The target was a SnoaL-like domain-containing protein from Mycobacterium.

Target sequence: MGDAAEGQVVERYLECLAAHDWDGLADTIAEEGLTREGPFCDAVEGKARYIAFLRKACTALEGHRLHVRRVSHVDSRVSYAELSETFDVDGVATTWPECILFERDDDGLISHVSVFFKQRPAGA

Starting minibinder sequence: SRNEISERALKKLVPIVFIMMGLDPDDPDEFDKKKEKIKELVREIWEKTGDVAVVIQEVLRELQ

In silico complex, binder last:
């Protein structure tokens, strides 16, 4: 349960995100001190504010779904997920390849989420 | 004319941009303040690019 559970909290988070299971996702998040840095340097601080943000984002992102390619665990604190997120705008699917850095606190709960999108070419 | 954005796409993109700024689109004070500027930028960049991901990226860059 210990070391395996610590590594699996990130996978649990991603499963909950994919299922839009906000209660389950909340169980993976540190109760205090959570920070999130988004792909445009946007910041959200605090567990409650982050859950509200995710709920609203997934509602706005029609057809939101994700595909996790790989989760890599550097140590007991740091993990990286390679994934893509897809949503529809006016019937057109738009996919964002991304990497997410996760940091965990002393209790093994996620305390920092940093999201990196691949930059899109500006022109055709 | 270049690309013309559909009303449905515009209606979807504005709150997406707002959320990606880290703001709550259900906060009427913030949304009402920024909505028209975001719409203007989405239209302008969509006309040049016709690409959803590029519009989101470039509108956010412009608003920073």
């Amino acid at each position: 349960m210990g070391d395996a559970a610590e590594g699996q909290v990130v996978e649990r988070y991603l499963e909950c995100l994919a299922a839009h299971d906000w209660d389950g996702l909340a169980d993976t998040i540190a109760e205090e001190g959570l920070t999130r840095e988004g792909p445009f340097c946007d910041a959200v601080e605090g567990k409650a504010r982050y859950i509200a943000f995710l709920r609203k984002a997934c509602t706005a992102l029609e057809g939101h779904r994700l595909h996790v390619r790989r989760v890599s665990h550097v140590d007991s604190r740091v993990s990286y997920a390679e994934l893509s997120e897809t949503f529809d705008v006016d019937g057109v699917a738009t996919t964002w390849p991304e990497c997410i850095l996760f940091e965990r606190d002393d209790d093994g709960l996620i305390s920092h989420v940093s999201v990196f999108f691949k930059q899109r070419p500006a022109g055709a | 004319s270049r690309n013309e954005i559909s009303e449905r796409a515009l209606k979807k993109l504005v709150p997406i941009v707002f959320i990606m700024m880290g703001l709550d689109p259900d906060d009427p004070d913030e949304f009402d303040k920024k909505k028209e500027k975001i719409k203007e930028l989405v239209r302008e960049i969509w006309e040049k690019t016709g690409d959803v991901a590029v519009v989101i990226q470039e509108v956010l860059r412009e608003l920073q």

All structures and effects on binding described here were computed predictions, not measurements.

Trial 1 tested S6->I + L13->I + I16->T + D24->S, and binding was expected to be weaker than for the starting design, the first reference. There, the binder's S6 hydrogen-bonded to the target's D90, L13 lay against target V89, I16 against target L61 and F87, and D24 formed a salt bridge with target K56. The variant could not be placed reliably. Losing two polar links and putting a hydroxyl into a nonpolar patch could both have contributed.

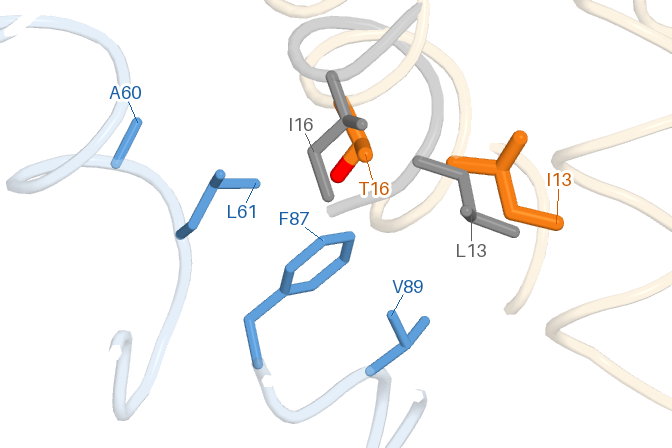
The binder's I16->T and L13->I near target L61, F87 and V89, with old side chains gray, new ones orange and target residues blue. These views use one predicted model apiece and draw its polar contacts as dashes; the text follows the consensus of the predictions, so the two can differ.

Trial 2, D24->A + T49->V + Q57->D + Q64->V, was predicted to give a far worse binder, and its placement was uncertain. The substitutions removed the charge that paired with target K56 and the glutamines that hydrogen-bonded to the backbone of target R120 and F40. Aspartate at 57 was shorter and lacked glutamine's amide donor. The binder's T49 had made no lasting contact.

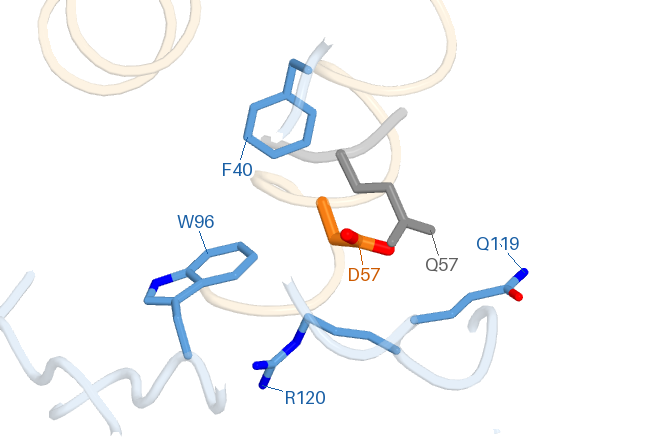
Q57->D near target F40, W96, Q119 and R120.

In trial 3, the V52->A + A53->M + I56->L + L60->F change was computed to be about neutral for binding. All four positions lay on the binder's third helix and stayed nonpolar. M53 reached target T94, W96 and F117, where alanine had met W96 and R120. A52 traded target V89 for F87, L56 lost target F87 and W96 and only grazed F40, and F60 stayed on F40. Gains and losses may have cancelled.

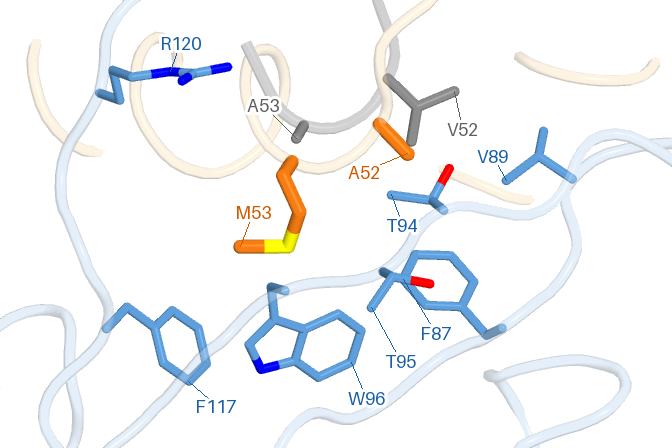
A53->M and V52->A near target F87, V89, T94, W96 and F117.

For the S6->H + D26->S + E58->A variant in trial 4, binding was expected to be much weaker than the reference's. No dependable binding mode emerged. The binder's S6 and D26 had been loop links to target D90 and K56, while E58 had no regular partner. Disturbing those links was a possible cause, though neither was tested alone.

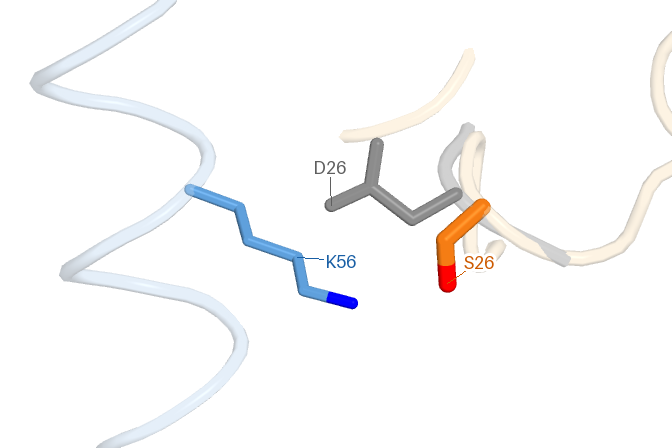
D26->S beside target K56, with the variant laid onto the reference's pose.

Trial 5, L13->M + M20->V + M21->N + Q57->E, gave what was probably a far worse binder in the prediction, again with no settled position. The binder's L13 had covered target V89 and M20 had covered target F40, while M21 only brushed target D42. Valine may have been too short to reach F40, and glutamate at 57 could not replace glutamine as a donor to the backbone of target R120.

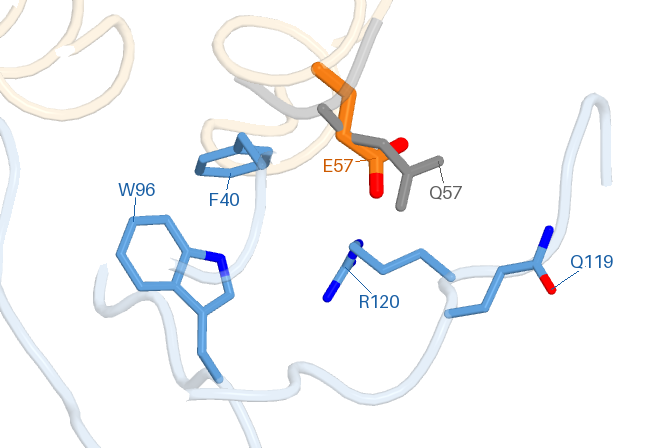
Q57->E near target F40, W96, Q119 and R120.

In trial 6, A53->I made little difference to predicted binding. Isoleucine kept alanine's contacts with target W96 and R120 and added T94. The binder's D51 also gained a salt bridge with R120, and E58 met target A122. The site evidently had room for a larger side chain, but the contacts did not explain the lack of benefit.

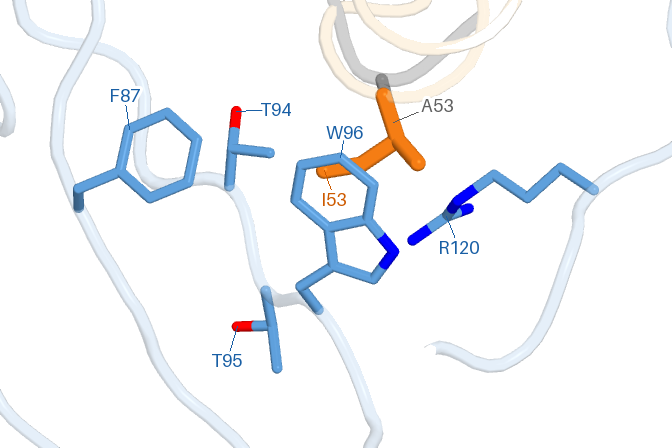
A53->I near target T94, W96 and R120.

With S6->H + M21->K + G22->K + L60->T in trial 7, binding was expected to fall far below the reference's. The binder's M21 and G22 had only skirted target D42, and the complex was too uncertain to show whether either lysine paired with it. Replacing the loop glycine may have strained the backbone, while the other substitutions altered the contacts with target D90 and F40.

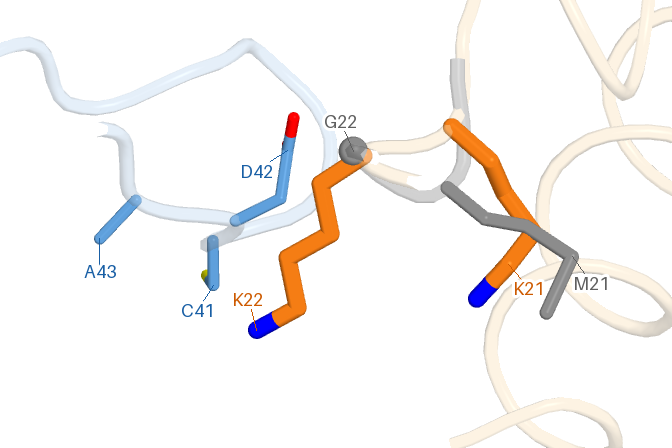
M21->K and G22->K near target C41, D42 and A43.

Trial 8, I16->L + M20->Y + A53->F + V54->R, was predicted to give a better binder and became the reference. The binder's F53 lay against target F40, W96 and F117, and Y20 added target F53 to methionine's contact with F40. L16 kept target L61 and exchanged F87 for A57 and A60. R54 hydrogen-bonded to the backbone of target R120, where valine had rested on A122.

The binder also shifted: its L13 and V52 left target V89, its W46 arrived there, and its I56 left target W96. Two new rings against an aromatic surface offered a plausible explanation, but no substitution was isolated.

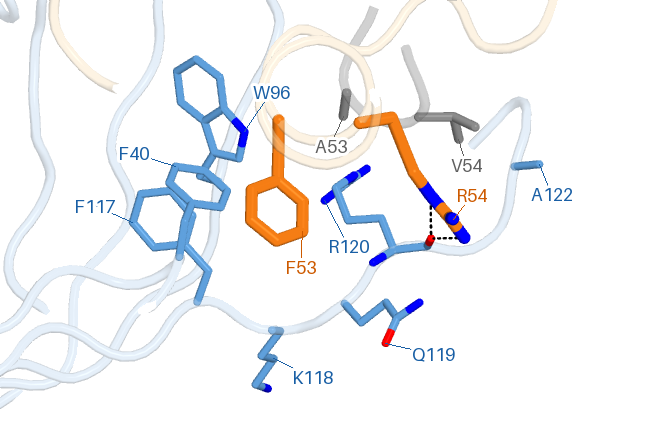
A53->F and V54->R near target F40, W96, F117, R120 and A122.

In trial 9, the A9->F change helped predicted binding and was carried forward. Alanine, on the first helix, had hardly reached target V89 and D90, whereas phenylalanine packed against both and against L61. The ring probably filled an underused nonpolar space. The binder's V52 regained target V89, and the improvement came despite L13 leaving target L61 and D26 losing its salt bridge with target K56.

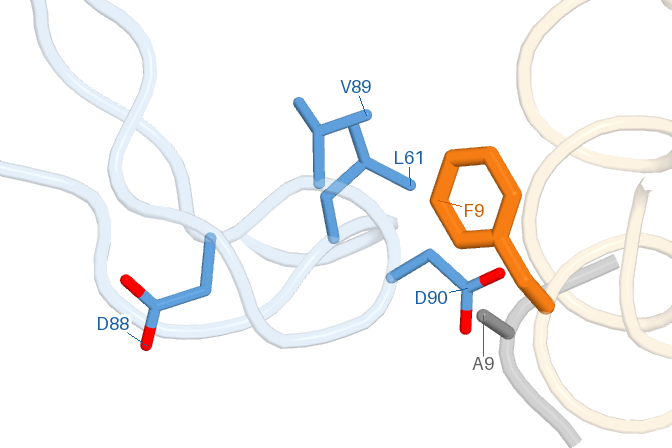
A9->F near target L61, V89 and D90.

For K12->R + L16->Q + D51->N + R54->I in trial 10, binding was expected to be much weaker than the reference's. R12 kept lysine's salt bridge with target E62 and added L61 and a hydrogen bond to the A60 backbone. N51 exchanged a salt bridge with target R120 for hydrogen bonds to the backbone of R120 and P121. Q16 bonded to the backbone of target A57 but lost L61, and I54 gave up target Q119 and R120 for A122. The new hydrogen bonds may not have repaid the losses at 16 and 54.

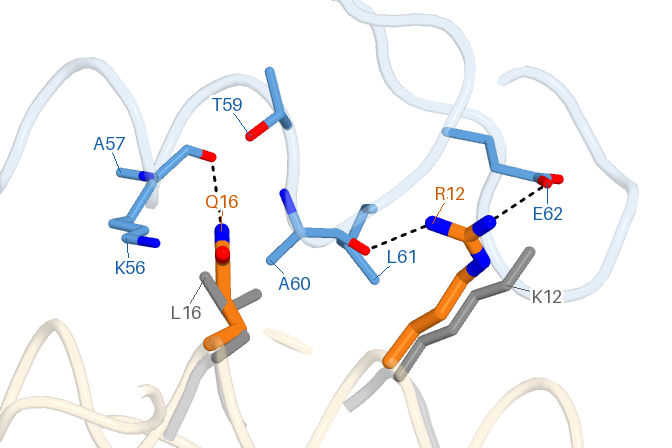
K12->R and L16->Q near target A57, A60, L61 and E62.

Trial 11, L60->M, was probably a neutral change for predicted binding. Both side chains rested on target F40, suggesting that this third-helix position accepted more than one nonpolar shape.

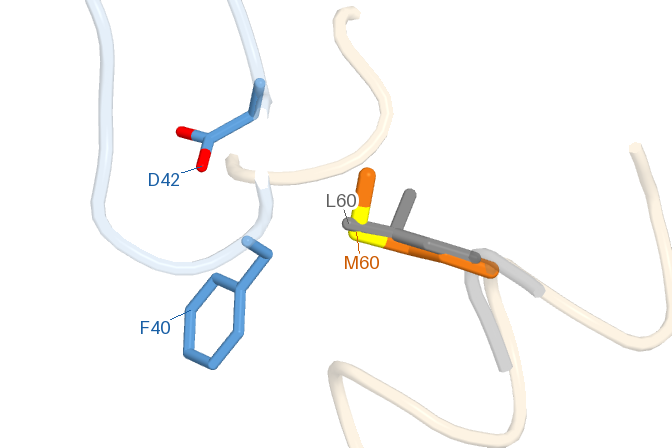
L60->M near target F40 and D42.

In trial 12, the Y20->E + D26->R + D51->V + I56->A change badly hurt predicted binding and left the binder's position unresolved. It put a charge where tyrosine had covered target F40 and F53, shortened another F40 contact at 56, and removed the salt bridge to target R120. It also placed a positive charge near target K56, which D26 had only grazed. Any of these could have been costly.

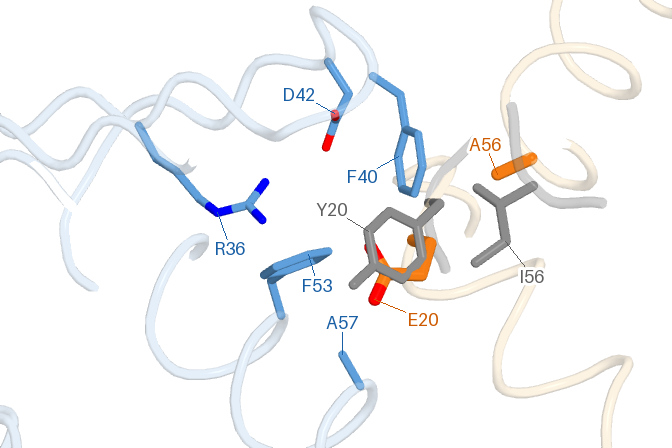
Y20->E and I56->A near target F40 and F53, with the variant laid onto the reference's pose.

For F9->Y + L16->F + D51->S in trial 13, much weaker binding than the reference's was expected. Y9 kept target V89 and D90 but lost L61, F16 retained leucine's partners, and S51 lost the salt bridge with target R120 without replacing it. The binder's V52 also left target L61. Poorer coverage of L61 and the loss at R120 may have outweighed a new salt bridge between the binder's R8 and target E62.

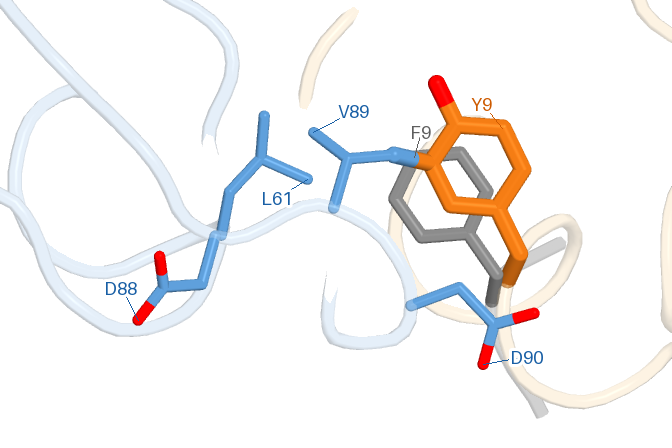
F9->Y near target L61, V89 and D90.

Trial 14, R8->H + D24->Y + D51->S, was predicted to give a far worse binder. H8 only brushed target E62, where arginine had had no steady partner. Y24 lay against target K56 without aspartate's charge, and S51 again found no partner. Besides these two salt bridges, contacts from the binder's F9, L16 and F53 to target L61, A57 and W96, respectively, disappeared, suggesting a looser fit overall.

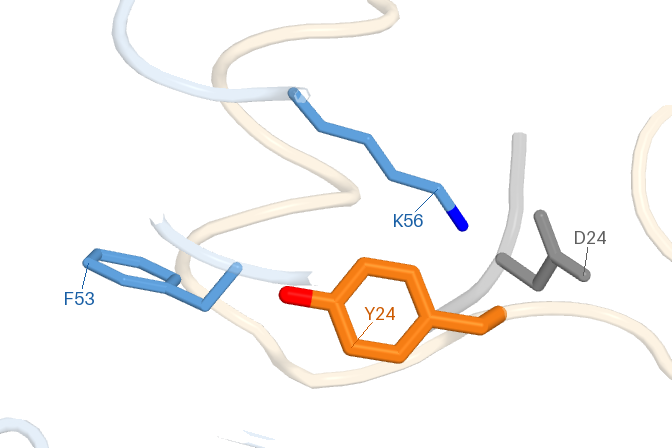
D24->Y near target F53 and K56.

In trial 15, the L16->M + Y20->L + Q57->K + L60->K change sharply reduced predicted binding and yielded no trustworthy arrangement. The binder's L16 had covered target A57, A60 and L61, while Y20, Q57 and L60 had all met target F40. Removing a ring and adding two charges around that nonpolar residue was a likely cause.

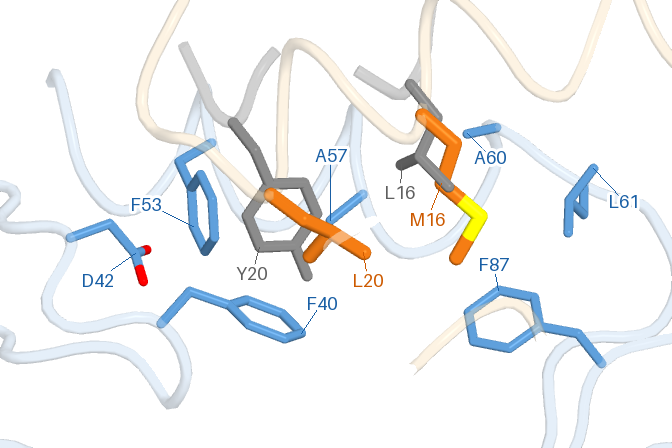
L16->M and Y20->L near target F40, F53, A57, A60 and L61.

For N3->Y + K12->R + D51->N in trial 16, binding was expected to be stronger than the reference's, and all three substitutions were kept. Y3 lay on target A122 and G123, where asparagine had made no steady contact, and the binder's T49 gained a backbone hydrogen bond with G123. R12 and N51 repeated their contacts from trial 10. That earlier loss therefore probably came from L16->Q or R54->I, although Y3 might have compensated for a cost here.

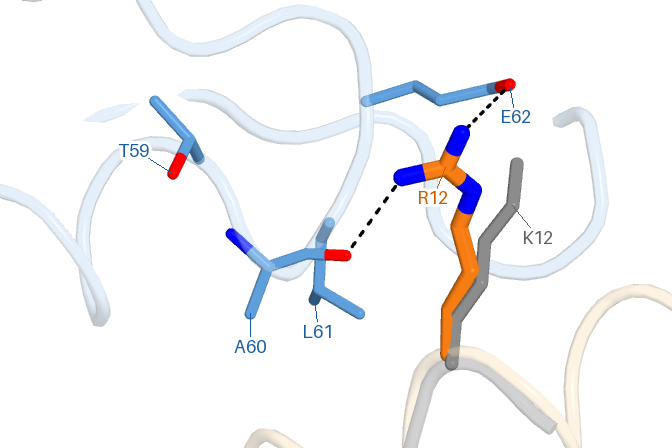
K12->R near target A60, L61 and E62.

This was the best design overall, combining the substitutions of trials 8, 9 and 16. It was predicted to bind far better than the start, with a confidently modelled interface.

Final sequence: SRYEISERFLKRLVPLVFIYMGLDPDDPDEFDKKKEKIKELVREIWEKTGNVFRVIQEVLRELQ

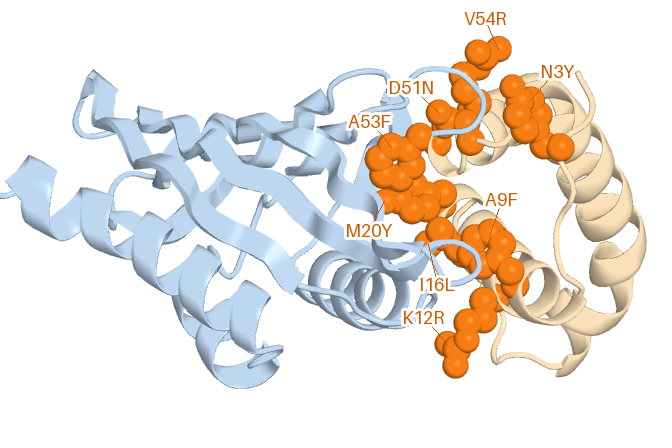
The whole final complex, with the target pale blue, the binder pale orange and side chains that differ from the start as orange spheres.

The predictions favored broad nonpolar coverage of two target patches. Target F40, F53, W96 and F117 were covered by the binder's aromatic Y20 and F53, supported by I19, V52, I56, Q57 and leucine or methionine at 60. Target L61 and V89 were covered by the binder's F9, the only improvement isolated, with L16, W46 and V52 alongside.

Around these patches, the favored design paired the binder's S6 with target D90, R8 and R12 with target E62, and D24 with target K56. Its N51 hydrogen-bonded to the backbone of target R120 and P121, and its Y3 covered target A122 and G123. R54 was retained but had no listed contact in the final complex.

The predictions argued against polar residues at binder position 16, charged or small residues facing target F40, removing the acid at 24, and serine or valine at 51. These cautions all came from combined substitutions, so each remained an inference.